# Reshaping a nanobody against Entamoeba ribosomal protein L23A

A phenylalanine ends the chain of the putative 60S ribosomal protein L23A from Entamoeba invadens IP1. It offers a binder an aromatic ring beside a helical surface of mixed hydrophobic and charged residues. Every structure and binding effect described here comes from computation, not measurement.

Target sequence: MAGKKVTSTHFRCAPTKKQPKSPKYARCIKSNRIKLDEFAVIKFPLSTETALKMIEDHNTIVFLCDQRANKATIKRAVEKRYQTKVVKINTLVRLDGLKKAFVRLAPNVEAMEVATKIGLF

Starting nanobody: QVQLQESGGGLVQAGGSLRLSCAVSGISSPIAAGYWYRQAPGKQRELVAIIFKSGRTYYADSAKGRFTISRDNTKNTVYLQMDNLKPEDTAVYYCNALYRDEHYWGQGTQVTVSS

Co-folded model of the target and the binder:
């Protein structure tokens, strides 16, 4: 009976059912994940030709960030660390495993001034 | 190899003017950005001005209204015109160029403004 190759999964039911608490423990894990603070989230700003063009043309500062940081985390970290307002973030993951974040600032904030304040120049 | 050579520094009376030059050699395309920094004795180096490939400029607050950065891509040279000089402008002025994602520094030129 082909069912016997599937029936051996019944011994897994008890461990699987014990796992219902995992979603609630995952919420506790979420709390520990929040300890990824602004110093660990943002590595440093980039000063490449492309990054400078983004500052000049798009009011956008390019940062290297921790791969684990999402857009919301990066936004909060930048706003807190540099005392500025972020409108939009686009991200990509580089081949070396770091996350490049294109952080667009509010129109009333000049990215050039912020970049100077953070020491990019 | 890429090299930067500053010139045009020297001694000038307060209220006078100087024009600094930074000649960039060893490049096959225009620099992406040119920078002037200065460092007074006992102080940290500070940004003075930036000029981008587009021609857009940025000035530190201490330089606004008195200093003008410019560039000549045919001569691969970055300039800093300094007008209405004050004794507090006394410093070693350094050129920096961004070329192919690398920053290159000059050796610096002394500017001394006497009262």
């Amino acid at each position: 009976m082909a069912g016997k190759k599937v029936t051996s999964t019944h011994f897994r039911c008890a461990p699987t059912k014990k796992q219902p608490k995992s979603p609630k423990y995952a919420r506790c894990i979420k709390s520990n994940r929040i300890k990824l603070d602004e110093f660990a989230v943002i590595k440093f700003p980039l000063s490449t030709e492309t990054a400078l063009k983004m500052i000049e043309d798009h009011n956008t500062i390019v940062f290297l960030c921790d791969q684990r940081a999402n857009k919301a985390t990066i936004k909060r970290a930048v706003e807190k660390r540099y005392q500025t307002k972020v409108v939009k973030i686009n991200t990509l993951v580089r081949l070396d495993g770091l996350k490049k974040a294109f952080v667009r600032l509010a129109p009333n904030v000049e990215a050039m001034e912020v970049a100077t304040k953070i020491g990019l120049f | 190899q890429v090299q930067l050579q500053e010139s045009g520094g020297g001694l000038v009376q307060a209220g006078g003017s100087l024009r600094l030059s930074c000649a960039v050699s060893g490049i096959s395309s225009p620099i992406a950005a040119g920078y002037w920094y200065r460092q007074a004795p006992g102080k940290q180096r500070e940004l003075v001005a930036i000029i981008f490939k587009s021609g857009r400029t940025y000035y530190a607050d201490s330089a606004k209204g008195r200093f003008t950065i410019s560039r000549d891509n045919t001569k691969n040279t970055v300039y800093l015109q300094m007008d209405n000089l004050k004794p507090e402008d006394t410093a070693v002025y350094y050129c920096n160029a961004l070329y192919r994602d690398e920053h290159y520094w000059g050796q610096g030129t002394q500017v001394t403004v006497s009262s």

Numbering is sequential along each chain, not by an antibody scheme. At the start, the binder's Tyr35, Tyr37 and Ile50 rest against that terminal residue, target Phe121. CDR2 covers target Leu52, Glu56 and Met112, while CDR3 meets the stretch from Ser47 to Glu49. Each design applies one or more swaps to the best binder so far, called the parent.

## p.Asp101Tyr

This CDR3 swap is expected to weaken the complex greatly. In the parent, Asp101 leans on target Thr48 and hydrogen-bonds to the backbone of Glu49, despite sharing that residue's negative charge. Tyrosine removes the like-charge pairing, but no reliable binding pose emerges. The backbone bond may matter more than the repulsion.

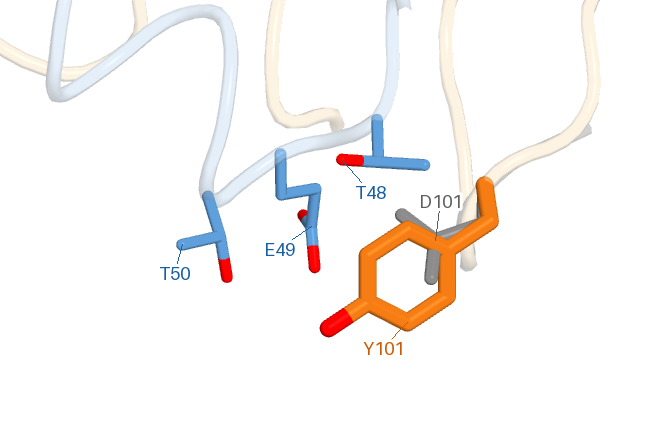
The p.Asp101Tyr variant is laid onto the parent's pose near target Thr48, Glu49 and Thr50, with the old side chain gray, the new one orange and target residues blue. Here and below, any dashes link polar atoms that lie close in one sampled model; the text counts only contacts that most of the models share.

## p.Ser54Asp/p.Leu98Asn/p.Asp101Ile

The predicted change in binding is a large decrease. The parent's Ser54 hydrogen-bonds to target Glu56, its Leu98 lies against target Leu52, and its Asp101 holds the Glu49 backbone. The design has no dependable pose, and no single swap can be blamed.

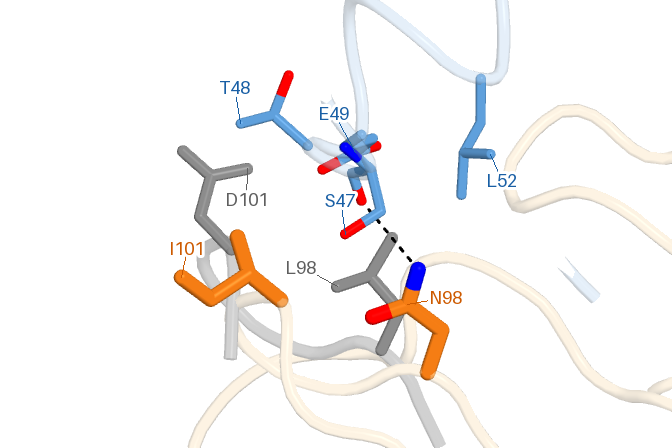
The swaps p.Leu98Asn and p.Asp101Ile appear with target Ser47, Thr48, Glu49 and Leu52.

## p.Ala32Lys

Under this CDR1 swap, interaction with the target is predicted to be strongly disfavoured. Binder Ala32 sits against target Glu49, so lysine might seem a natural charge partner. Yet the binder's placement becomes uncertain, perhaps because there is room only for a small side chain.

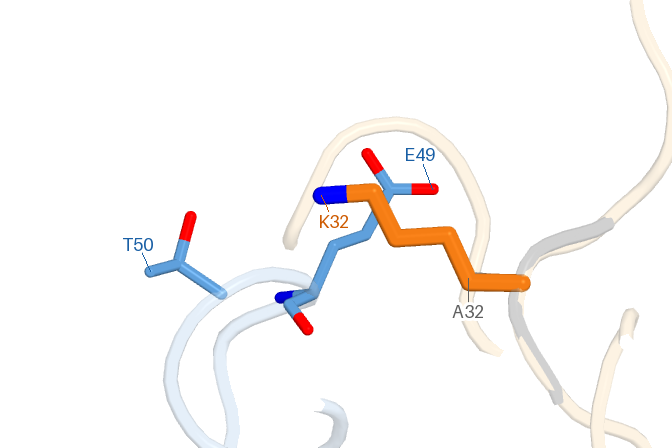
The p.Ala32Lys variant is laid onto the parent's pose beside target Glu49 and Thr50.

## p.Arg56Asn

The bottom line for this CDR2 swap is improved predicted binding. Binder Arg56 forms a salt bridge with target Glu110 and a hydrogen bond to the backbone of Glu56. Asparagine gives up the bridge, stays packed against Glu56 and now bonds to its side chain. A short amide may suit this spot better than a long, flexible cation. This design becomes the parent.

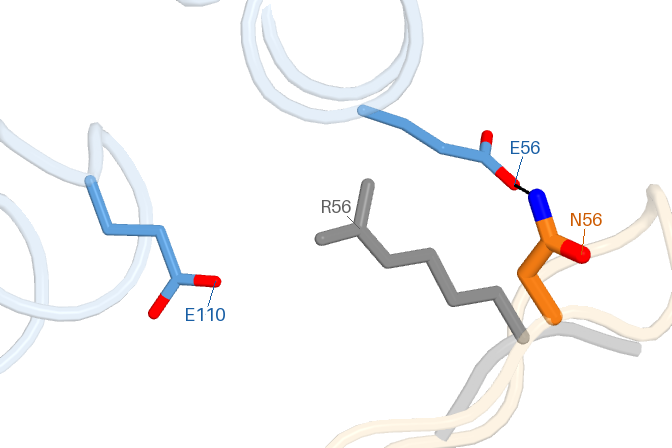
The p.Arg56Asn swap is shown with target Glu56 and Glu110.

## p.Ser54Val

Following this swap, the binder is expected to bind much more weakly. Valine cannot reproduce the hydrogen bond from the Ser54 hydroxyl to target Glu56, and no trustworthy pose results. A branched, nonpolar group is probably a poor neighbour for the carboxylate.

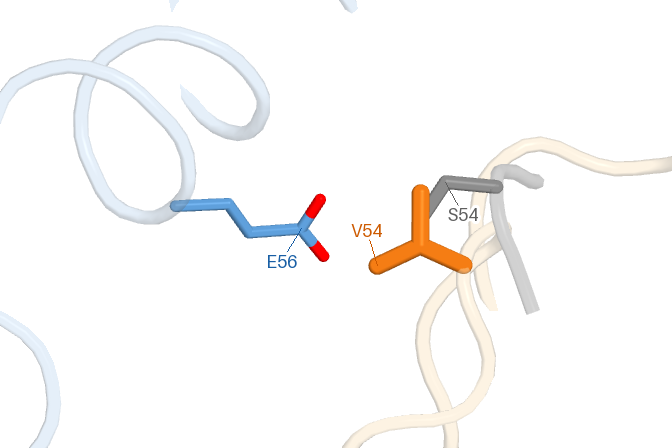
The p.Ser54Val swap is shown beside target Glu56.

## p.His103Tyr

This CDR3 swap is expected to strengthen the complex. Binder His103 touches target Ser47 and hydrogen-bonds to it. Tyrosine keeps the packing and bonds to the serine's backbone, which its longer reach may make possible. The gain comes even though binder Asp101 again sits close to the like charge of target Glu49. Tyr103 is carried forward.

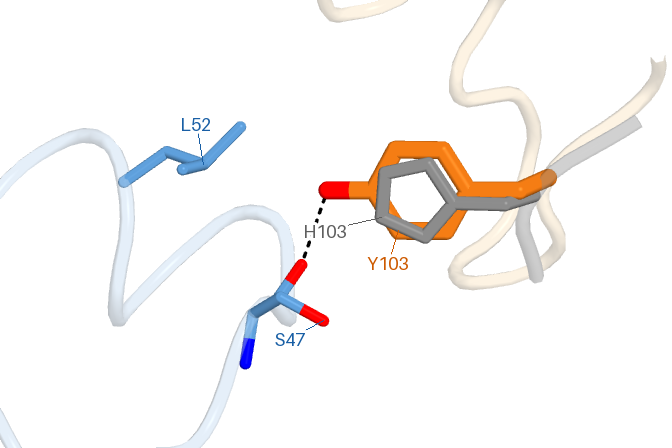
The p.His103Tyr swap is shown with target Ser47 and Leu52.

## p.Leu98Gln

The computed effect on binding is a steep drop. The parent's Leu98, in CDR3, packs against target Glu49 and Leu52. Glutamine is similar in size but polar, and the design finds no convincing pose, suggesting that hydrophobic contact matters here.

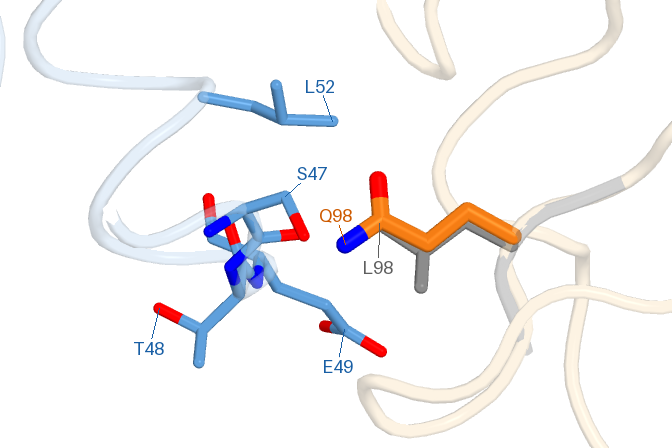
The p.Leu98Gln variant is laid onto the parent's pose near target Ser47, Thr48, Glu49 and Leu52.

## p.Phe52Arg

With this CDR2 swap, the modelled interaction is heavily disfavoured. Binder Phe52 contacts target Glu56 and Met112. Arginine keeps only the methionine contact and forms no salt bridge with the glutamate. Its charge probably ends up uncompensated on a largely hydrophobic patch.

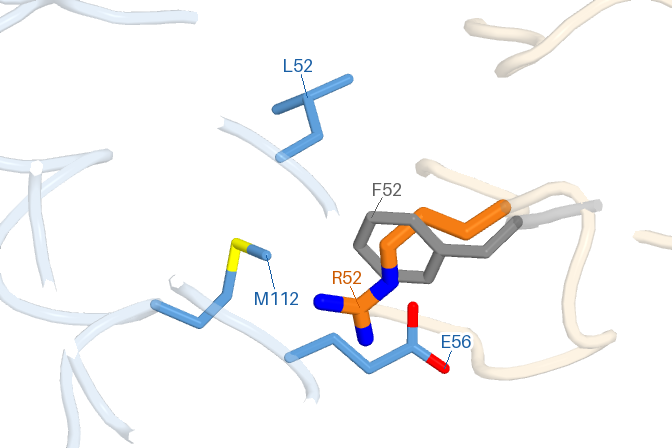
The p.Phe52Arg swap is shown with target Leu52, Glu56 and Met112.

## p.Tyr58Phe

The upshot is essentially unchanged predicted binding. Losing the hydroxyl of binder Tyr58 removes a hydrogen bond to target Glu113, but the ring still covers Met112 and Glu113 and adds Thr116. Binder Lys64 also gains a salt bridge to Glu113, which may offset the loss. The parent keeps its tyrosine.

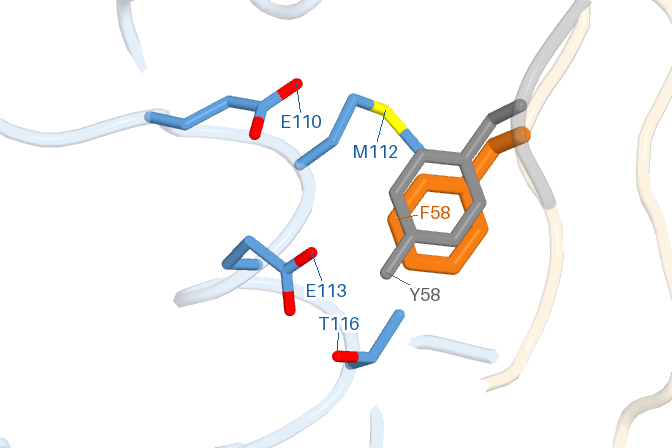
The p.Tyr58Phe swap is shown with target Glu110, Met112, Glu113 and Thr116.

## p.Ile50Pro/p.Phe52Leu/p.Lys53Arg

After these CDR2 swaps, the binder is predicted to bind more strongly. Pro50 keeps the isoleucine's contact with target Phe121. The binder's new Leu52 retains target Glu56 and Met112 and also reaches target Leu52 and Phe121. Where Lys53 has no lasting contact, Arg53 forms salt bridges with target Glu56 and Asp57, and its backbone hydrogen-bonds to Glu56.

Nearby, binder Ser54 now bonds to Glu56 through its backbone instead of its side chain. Binder Asn56 gains target Met112 and Tyr58 gains Thr116, while Asp101 lets go of Thr48. The loop seems to settle into a closer fit, though this design cannot apportion the credit. All three swaps enter the parent.

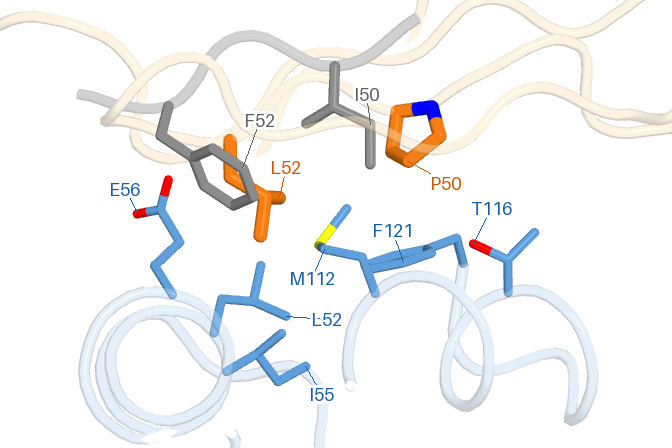
The swaps p.Phe52Leu and p.Ile50Pro appear with target Leu52, Ile55, Glu56, Met112, Thr116 and Phe121.

## p.Leu52Phe

Restoring phenylalanine is expected to weaken the complex sharply. The ring touches target Glu56, Met112 and Phe121 but misses target Leu52. Binder Pro50 loses Phe121, and the backbone bonds from Arg53 and Ser54 to Glu56 disappear, although the serine's side-chain bond returns. Leucine therefore matters alongside Pro50 and Arg53, probably because the larger ring displaces the loop.

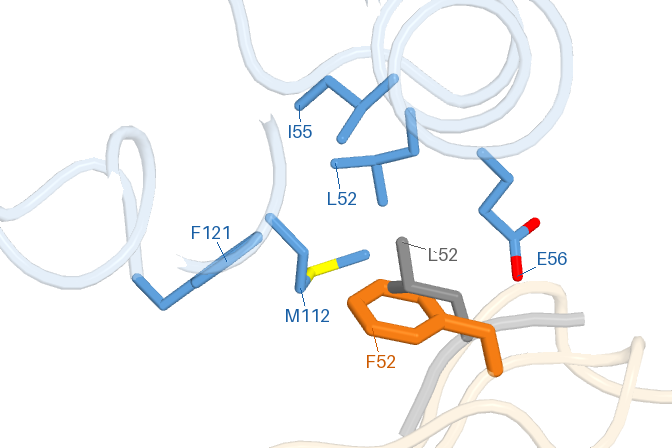
The p.Leu52Phe swap is shown with target Leu52, Ile55, Glu56, Met112 and Phe121.

## p.Asp101Arg

The predicted change is a large loss of binding. Binder Asp101 packs against target Glu49 and hydrogen-bonds with it, whereas arginine makes no stable target contact despite its complementary charge. Binder Arg53 picks up a salt bridge to Glu49, but contacts made by binder Leu52, Tyr58 and Leu98 are lost. As with tyrosine here, the likely cost is a short side chain placed to accept a backbone hydrogen bond.

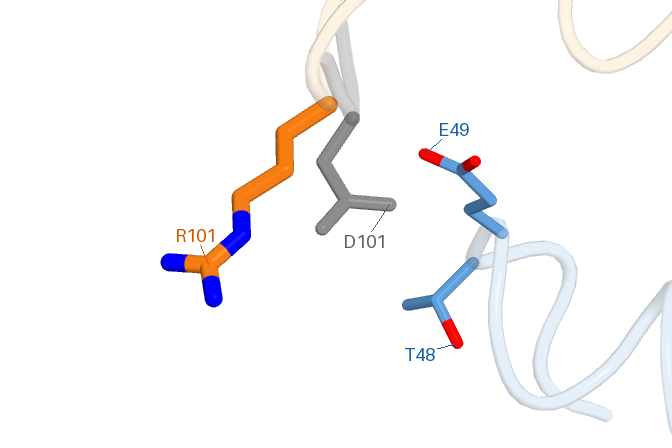
The p.Asp101Arg swap is shown with target Thr48 and Glu49.

## p.Leu52Val

Under this swap, the interaction is expected to be far less favourable. Valine still meets target Glu56 and Met112 but falls short of target Leu52 and Phe121. Binder Asn56 also loses its packing, and Tyr58 its bond to Glu113. Hydrophobicity alone appears insufficient without leucine's reach.

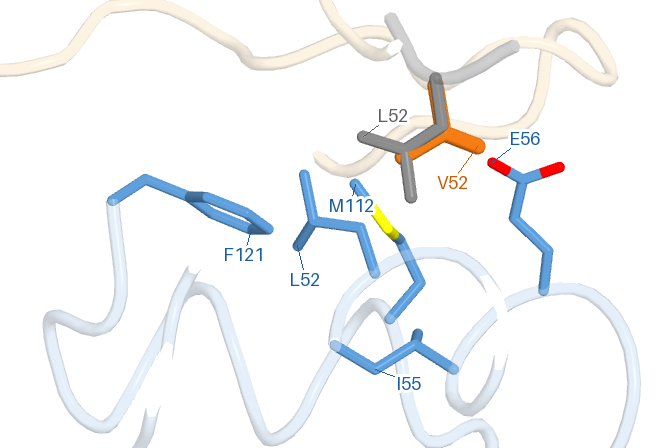
The p.Leu52Val swap is shown with target Leu52, Ile55, Glu56, Met112 and Phe121.

## p.Ala33Ser

On balance, predicted binding is about the same. Alanine and serine at this CDR1 position both merely graze target Leu52, so the hydroxyl seems to have little to do. Binder Asp101 regains target Thr48 while Leu98 slips off target Leu52. The parent stays as it is.

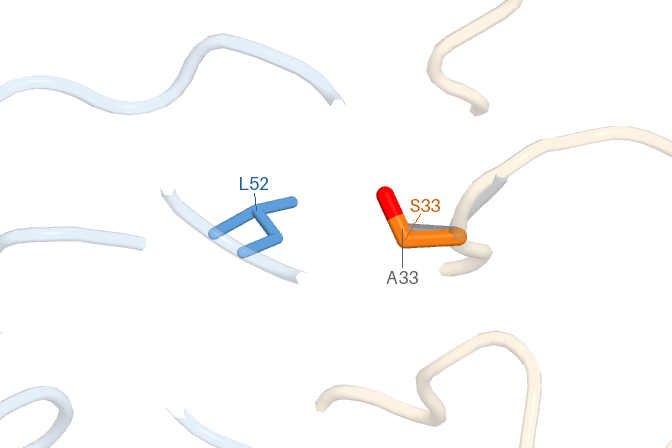
The p.Ala33Ser swap is shown beside target Leu52.

## p.Leu52Ile/p.Asn56Leu/p.Leu98Asn

Following these swaps, the binder is predicted to bind far more weakly. Like valine, Ile52 branches close to the backbone and misses target Leu52 and Phe121. Leu56 keeps the asparagine's packing but cannot hydrogen-bond to target Glu56 with its side chain. Asn98 trades packing on target Glu49 and Leu52 for a bond to the Ser47 backbone. Any of these losses could contribute, and new contacts elsewhere do not make up for them.

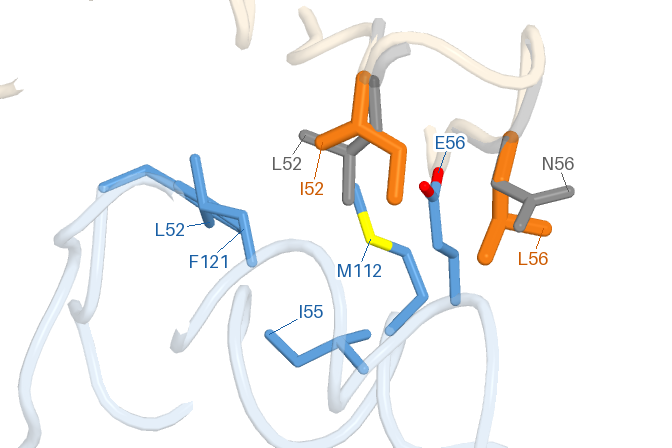
The swaps p.Leu52Ile and p.Asn56Leu appear with target Leu52, Ile55, Glu56, Met112 and Phe121.

## p.Tyr35Arg

This CDR1 swap is expected to weaken the complex. Arginine still lies against target Phe121, as tyrosine does, and binder Tyr37 gains a hydrogen bond to that residue's backbone. However, binder Asn56 loses its packing on Glu56 and Asp101 its packing on Glu49. The contacts do not fully explain the decline, but an aromatic ring may be the better partner for Phe121.

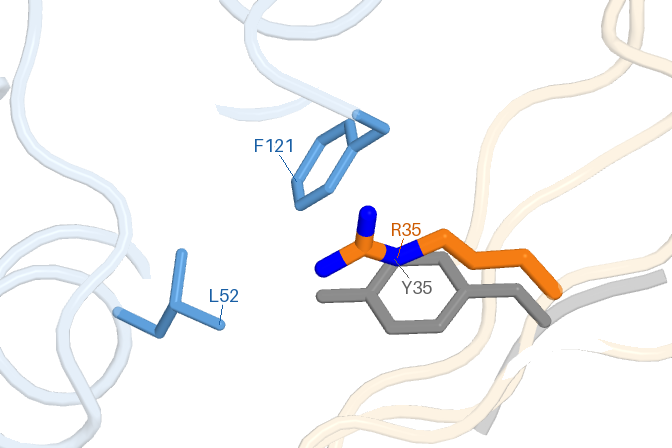
The p.Tyr35Arg swap is shown with target Leu52 and Phe121.

## The resulting binder

The best design carries p.Ile50Pro/p.Phe52Leu/p.Lys53Arg/p.Arg56Asn/p.His103Tyr. Its interface is modelled with confidence, and its predicted binding is far better than that of the starting nanobody.

Final sequence: QVQLQESGGGLVQAGGSLRLSCAVSGISSPIAAGYWYRQAPGKQRELVAPILRSGNTYYADSAKGRFTISRDNTKNTVYLQMDNLKPEDTAVYYCNALYRDEYYWGQGTQVTVSS

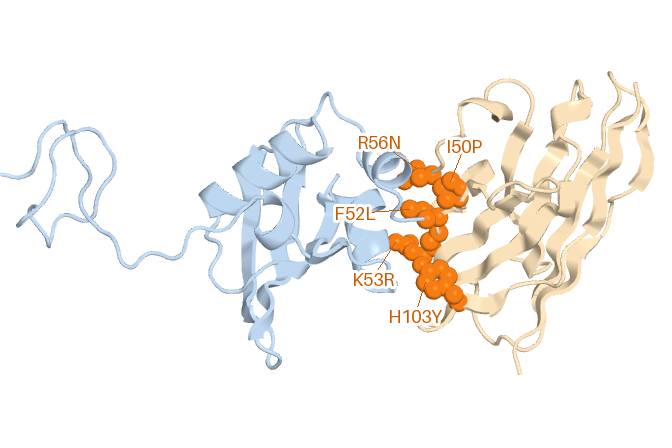
The whole final complex is shown with the target pale blue, the binder pale orange and the side chains that differ from the start as orange spheres.

## What this target wants from a binder

The predictions favour a closely fitted hydrophobic core. Binder Tyr35, Tyr37, Leu47 and Pro50 surround target Phe121, and leucine at binder position 52 links that ring to target Leu52, Glu56 and Met112. Binder position 98 prefers leucine to a polar residue, and position 58 accepts either tyrosine or phenylalanine over target Met112, Glu113 and Thr116.

Around this core, the models favour well-placed polar groups. Binder Arg53, Ser54 and Asn56 converge on target Glu56, although the separate contributions of Arg53 and Pro50 remain untested. Binder Asp101 holds the Glu49 backbone, and Tyr103 holds Ser47.

The predictions argue against valine at binder position 54, arginine at 35, and larger or shorter substitutes for the leucine at 52. They also warn against adding positive charge simply because a target glutamate is near: lysine at 32 and arginine at 52 or 101 all sharply reduce predicted binding.